Fitting a nanobody to a DUF4124 domain-containing protein

A tryptophan sits in a loop of the target, a DUF4124 domain-containing protein from Pseudomonadaceae, between a helix rich in charged residues and a short acidic strand. A nanobody was modelled against this site and altered one substitution at a time. Each variant was compared with the parent sequence, meaning the best design up to that point. All structures, and all verdicts on whether binding rose, fell or held steady, came from computation rather than measurement.

Target sequence: MRILLLLACCGLSLPLQAEIYRWVDANGQVHFGERPRPGAETVEVRPQVIERDQRMRDGEADMQRLYEVRTAEREQRNAQLAERRRQQNARCQQLQQRLADFQRRTYWYEEDAQGRQVEVSPARVREAEAAVRQQIAEQC

Starting nanobody: QVQLVESGGGLVQAEGSLRLSCLVSGDTLGYLSMGWYRQAPGKQREFVARIDFGGDTLYADSVRGRFTISKDNSKKTLYLQMGSLQPEDTAVYYCRLLFSRDYWGQGTQVTVSS

This is the structural model for those sequences.
Amino acid sequence: MRILLLLACCGLSLPLQAEIYRWVDANGQVHFGERPRPGAETVEVRPQVIERDQRMRDGEADMQRLYEVRTAEREQRNAQLAERRRQQNARCQQLQQRLADFQRRTYWYEEDAQGRQVEVSPARVREAEAAVRQQIAEQC
Amino acid sequence: QVQLVESGGGLVQAEGSLRLSCLVSGDTLGYLSMGWYRQAPGKQREFVARIDFGGDTLYADSVRGRFTISKDNSKKTLYLQMGSLQPEDTAVYYCRLLFSRDYWGQGTQVTVSS
């Protein structure tokens, strides 16, 4: 958790801590300045108003960062869920195609210990098909 | 698509051992029947071993007692443990999906020197 202390850098040479003086000249006009003059009155600058405005802007930036993080996390989670669903659908299509192959083919062949092709027994074919049907039931 | 990728081949001295692996992607290994085949230079491809969906195995006579086929469902990997290797076992080894279309891997070379 990084606490960003925004120090107003005094390297900007801001004269804000200098008092602002108000005086009326010989013609009756009001002036403001940073230098003290006879008859000039100090004008109080209200730092609380400035500080409250900065705090609101900082709060809005923090809310925006939090919103962006939460939005990115939601999008990542949604993408992961969509990918998982796409993979499941592809697997289910492959399983259905494999089941159709069992329903289409009459004979299956395998090798014996001498490498010769022999017909697979009907019982072993039924067991292989049943394994595919079980996968469909579990995953589709 | 189902894909099969063999690995683990190499050069080994006679009487040595190797374990071949076949990674299966795009399916669940536990319900698959699979086999190993090999092709030596200038020869036809020949059956080596198979393991069915229930775990029953069959070995070609030329390898029975020396080779062991197995599968690890959690790693989606079919194995061929080859022991007591002889120069006659030199071949490209392929894994294959059974009870399916022609799904073959790319092969892995095994060379057994005397």

Residues are numbered sequentially along each chain, without an antibody numbering scheme.

Predicted binding by the Asp52Tyr variant trailed far behind that of the parent sequence. In the binder's CDR2, Asp52 had formed a salt bridge with the target's Arg124. With tyrosine there, the nanobody could not be placed reliably. Either the lost charge or the bulky ring may have been responsible.

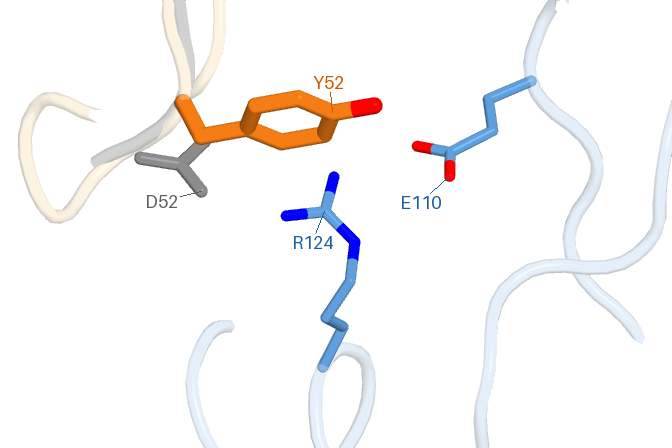
Asp52Tyr overlaid on the parent pose near target Glu110 and Arg124, with the old side chain gray, the new one orange and target residues blue. These views use one predicted model apiece and draw its polar contacts as dashes; the discussion ignores those that don't recur across predictions.

The next change was Arg50His, and the modelled hold on the target became much looser. Arg50, also in CDR2, had lain against the target's Glu110, formed a salt bridge with it and hydrogen-bonded to the backbone of Glu111, despite the like charge of target Arg124 nearby. The variant had no dependable pose. Histidine is shorter and mostly uncharged, so it probably could not serve the acidic strand in the same way.

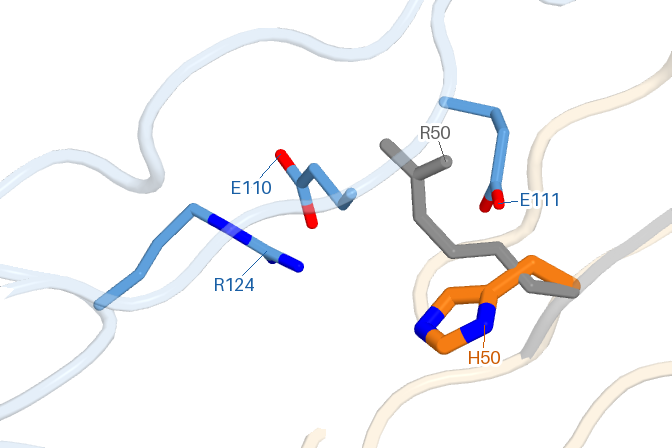
Arg50His overlaid on the parent pose, with target Glu110, Glu111 and Arg124.

Relative to the parent sequence, Arg50Glu greatly weakened the predicted association. A glutamate might in principle have paired with the target's Arg124, but it also put a negative charge where arginine had met target Glu110. No convincing complex emerged, which suggests that the acidic neighbor mattered more than the basic one.

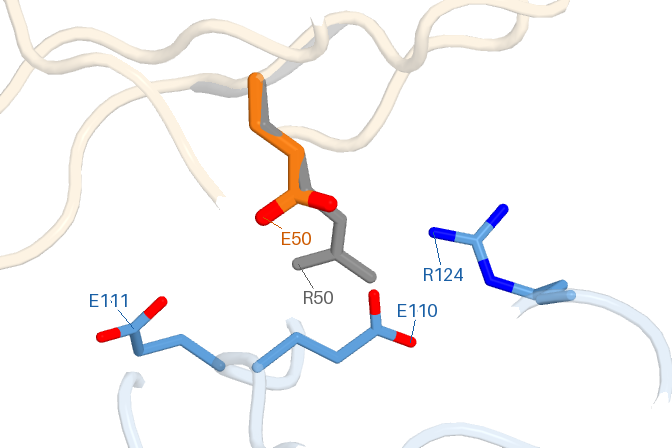
Arg50Glu overlaid on the parent pose, with target Glu110, Glu111 and Arg124.

Grafting Gly26Arg onto the parent sequence sharply loosened its computed grip. This CDR1 glycine had only grazed the target's Gln94, yet the variant's placement was uncertain. So slight a contact does not explain the result, although the loop may have needed glycine's flexibility.

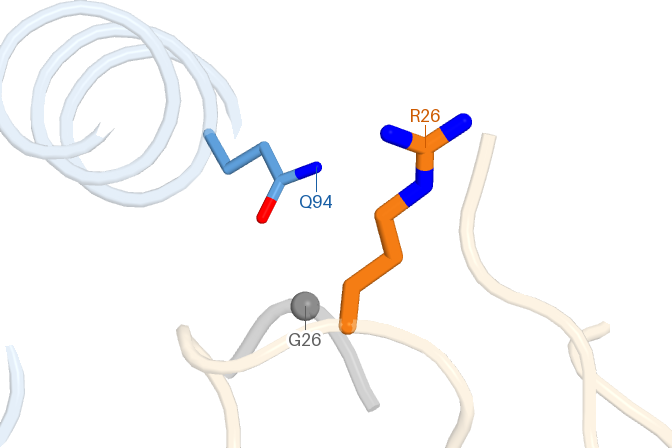
Gly26Arg beside target Gln94.

Binding by the Arg50Val variant was predicted to fall far short of the parent's, and no trustworthy pose was found. Valine is short and nonpolar, and can offer neither the salt bridge to target Glu110 nor a side-chain hydrogen bond to the backbone of Glu111.

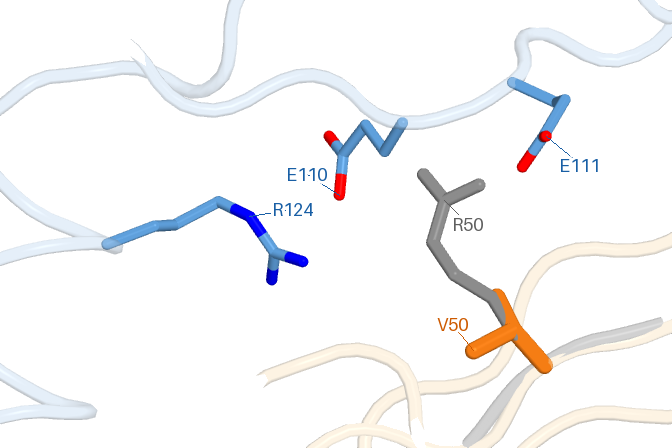
Arg50Val overlaid on the parent pose, with target Glu110, Glu111 and Arg124.

With Arg101Pro, the modelled hold was neither appreciably tighter nor looser. The binder's Arg101, in CDR3, had sat near the like charge of target Arg104, whereas proline just brushed target Arg105. Removing an apparent repulsion thus brought no clear benefit, and the parent sequence was kept.

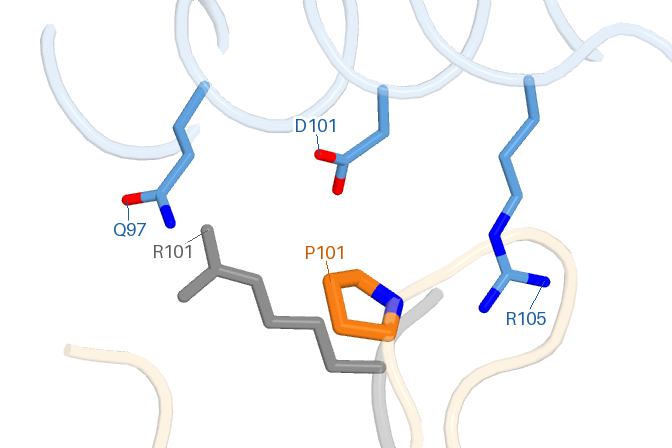
Arg101Pro with target Gln97, Asp101 and Arg105.

Relative to the parent sequence, Asp27Asn strengthened the predicted association. In CDR1, Asp27 had formed a salt bridge with the target's Arg98. The neutral asparagine instead hydrogen-bonded to target Gln135 and, through its backbone, to Arg98.

The pose shifted as well. Binder Leu29 settled against target Gln135, while binder Leu32 met target Trp108 and made a backbone hydrogen bond to Arg124. In exchange, the binder lost the contacts of Tyr31 with Gln135 and Phe99 with Trp108, along with the salt bridge from Asp52 to Arg124. Giving up charge pairs apparently allowed CDR1 to seat better. This variant became the parent sequence.

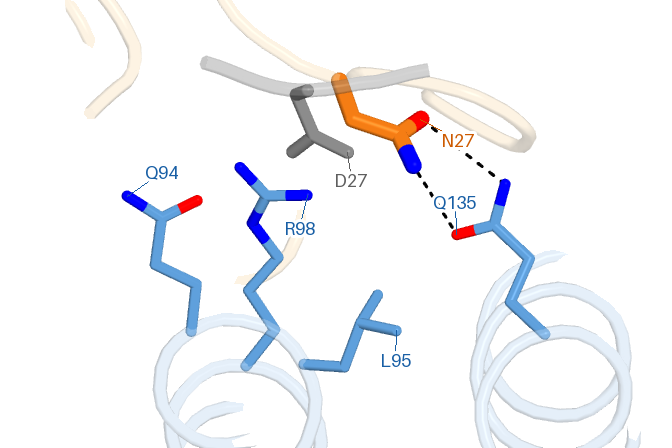
Asp27Asn with target Gln94, Leu95, Arg98 and Gln135.

Grafting Asn27Tyr onto the new parent loosened its computed grip. The ring rested against target Leu95 and Arg98, but the asparagine's hydrogen bonds were gone, and binder Leu32 lost its packing against target Arg124 and Ala128. Binder Asp52 regained its salt bridge, Phe53 reached target Ala131, and Arg96 no longer lay near the like charge of target Arg105, but these gains did not compensate. A small neutral amide seemed to suit position 27 better than an acid or a large ring.

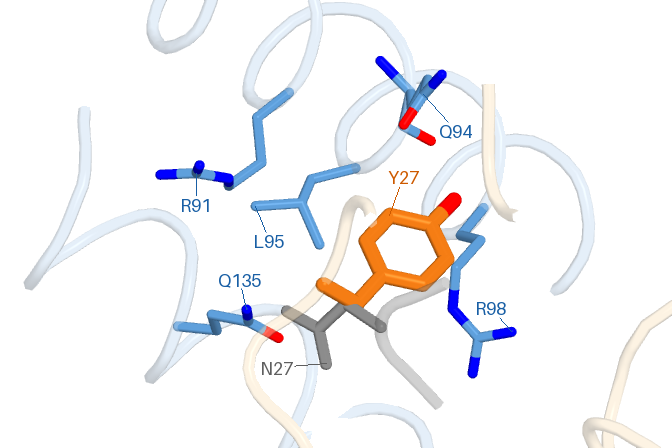
Asn27Tyr with target Arg91, Gln94, Leu95, Arg98 and Gln135.

Predicted binding by the Leu32Ser variant lagged far behind that of the parent sequence. This CDR1 leucine had nestled among the target's Trp108, Arg124, Val125 and Ala128, and with serine the model found no reliable arrangement. Serine could in principle keep the backbone hydrogen bond to Arg124, so the loss of nonpolar bulk was the likelier cause.

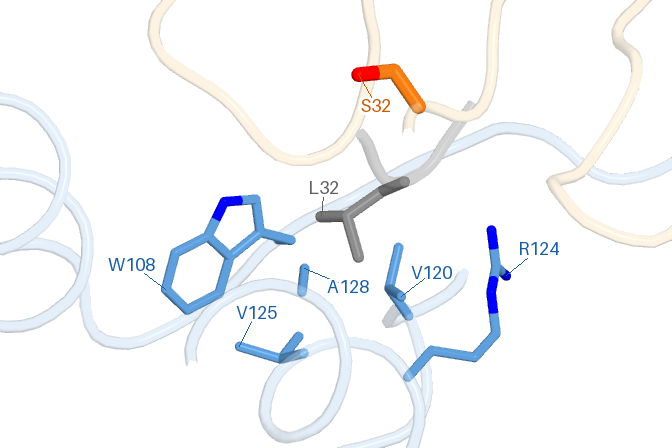
Leu32Ser overlaid on the parent pose, with target Trp108, Val120, Arg124, Val125 and Ala128.

The change Phe99Leu made the modelled hold tighter. In CDR3, Phe99 had touched the target's Arg98, Phe102 and Val132 and made a backbone hydrogen bond to Trp108. Leucine kept only the Arg98 contact and that bond, but binder Leu29 now lay against target Ala131 and Val132 and gained a backbone hydrogen bond to Arg98. Binder Asn27 let go of target Gln135, Leu32 of Ala128, and Ser100 of Arg98.

The smaller side chain may have made room for CDR1 to lie closer to the helices, a reminder to look at what a substitution's neighbors do. The parent sequence now carried Asp27Asn + Phe99Leu.

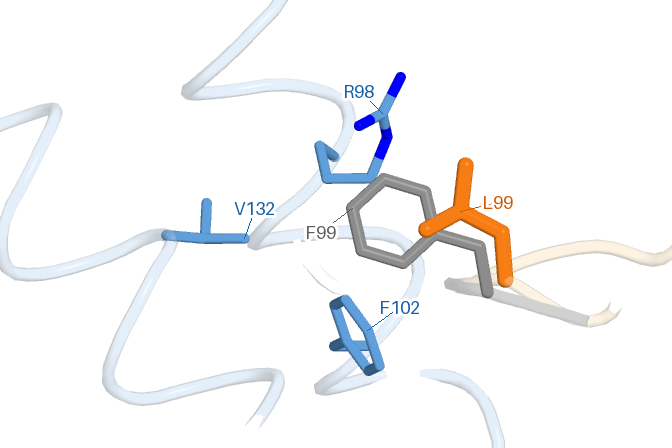
Phe99Leu with target Arg98, Phe102 and Val132.

Relative to this parent, Ser100Phe greatly weakened the predicted association. The CDR3 serine had fitted against the target's Asp101 and Phe102. Although an aromatic neighbor might seem to invite a second ring, the variant could not be positioned with confidence, perhaps because the space was too narrow.

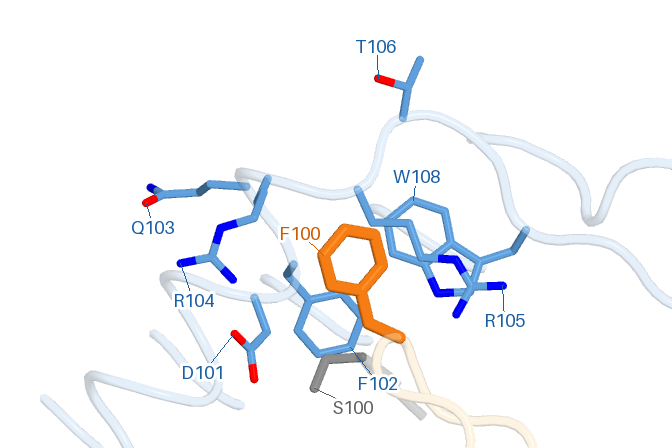
Ser100Phe overlaid on the parent pose, with target residues including Asp101, Phe102, Arg105 and Trp108.

Grafting Arg50Leu onto the parent sequence severely loosened its computed grip and left the pose unresolved. Leucine could mimic part of arginine's hydrocarbon stem but not its bonds to target Glu110 and Glu111. Together with histidine, glutamate and valine, it pointed to a need for both reach and positive charge.

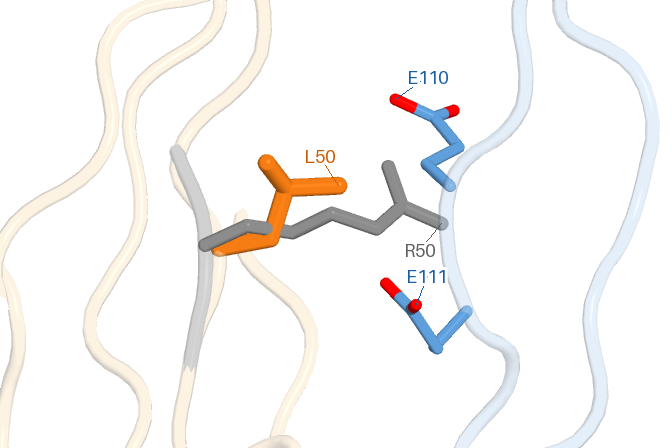
Arg50Leu overlaid on the parent pose, with target Glu110 and Glu111.

Binding by the Gly30Lys variant was predicted to be far below the parent's. This CDR1 glycine had lightly touched the target's Phe102, Ala128 and Val132, and lysine gave no credible complex. A long, charged side chain was probably hard to accommodate against that nonpolar patch.

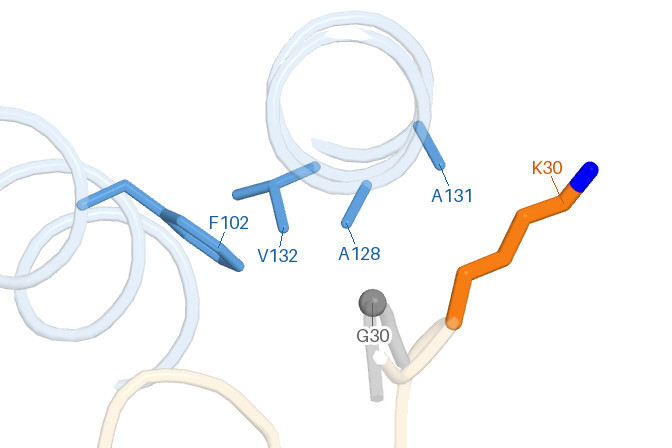
Gly30Lys with target Phe102, Ala128, Ala131 and Val132.

After the change Arg96Pro, the modelled hold was much looser. At the base of CDR3, Arg96 had formed a salt bridge with the target's Glu111 and a hydrogen bond to the backbone of Tyr109, while lying near the like charge of Arg105. The variant lacked a reliable pose. Proline removes those bonding groups and also constrains the backbone, so either effect could have contributed.

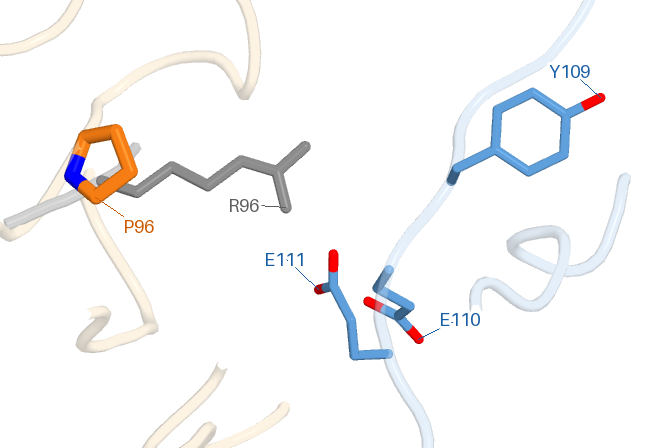
Arg96Pro overlaid on the parent pose, with target Tyr109, Glu110 and Glu111.

Relative to the parent sequence, Arg96Thr also weakened the predicted association greatly, with no settled pose. Threonine does not constrain the backbone as proline does, so the shared cause was more likely the missing arginine and its bonds to the target's strand.

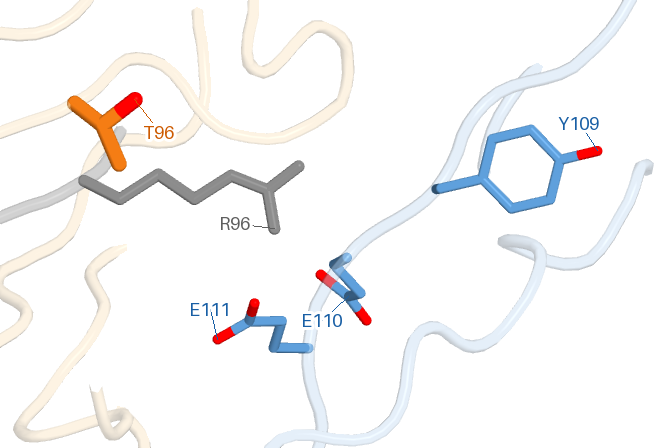
Arg96Thr with target Tyr109, Glu110 and Glu111.

Grafting Asp102Tyr onto the parent sequence loosened its computed grip by a wide margin. The binder's Asp102, in CDR3, had formed a salt bridge with target Arg105. Tyrosine instead lay against target Glu111 and hydrogen-bonded to it. The pose shifted, and CDR1 lost its backbone hydrogen bonds from Asn27 and Leu29 to target Arg98 and from Leu32 to target Arg124. A local gain seems to have come at the expense of the wider fit.

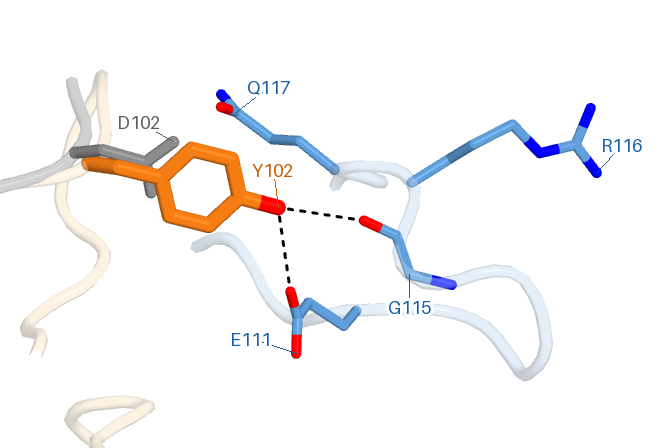
Asp102Tyr with the parent binder overlaid on the new pose, near target Glu111, Gly115, Arg116 and Gln117.

Predicted binding by the Gly30Ala variant fell far behind that of the parent sequence, and its placement was unreliable. Since a single methyl group was poorly tolerated, lysine's charge could not be the whole story at this position. The glycine probably allowed either a very close approach to target Phe102, Ala128 and Val132 or a backbone shape that other residues disfavor.

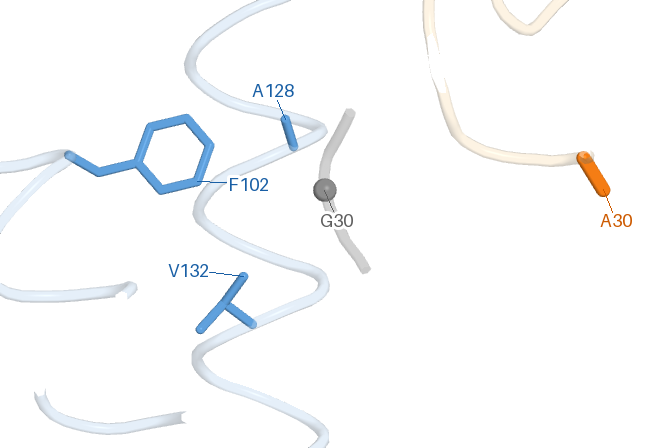
Gly30Ala overlaid on the parent pose, with target Phe102, Ala128 and Val132.

The best design overall was Asp27Asn + Phe99Leu. Its predicted binding was far better than that of the starting nanobody, although the modelled interface was only moderately certain.

Final nanobody: QVQLVESGGGLVQAEGSLRLSCLVSGNTLGYLSMGWYRQAPGKQREFVARIDFGGDTLYADSVRGRFTISKDNSKKTLYLQMGSLQPEDTAVYYCRLLLSRDYWGQGTQVTVSS

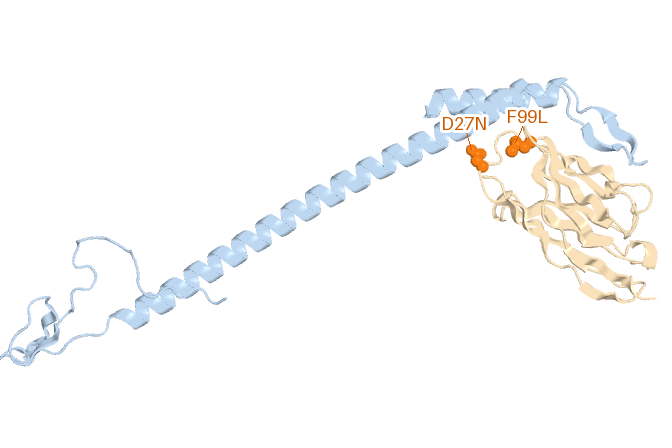
The final complex, with the target pale blue, the binder pale orange and the side chains that differ from the start shown as orange spheres.

For this target, the predictions favor arginines at binder positions 50 and 96, facing the strand from Tyr109 to Glu111, even though each lies near a target arginine. The binder's framework supported that edge in the model, with Tyr37 and Phe47 at target Glu111 and Asp61 at target Ala113 and Gln114, but these positions were not varied. The predictions also favor a nonpolar Leu32 against target Trp108 and Val125, and an acidic Asp102 opposite target Arg105.

Along the target's helices, they favor modest side chains on the binder: a neutral asparagine at 27, leucine rather than phenylalanine at 99, serine at 100 and glycine at 26 and 30. Binder position 101 tolerated proline, at least in the starting design. The changes to avoid are removing either strand-facing arginine, shrinking Leu32, replacing those glycines, and introducing aromatic rings at binder positions 27, 52, 100 or 102.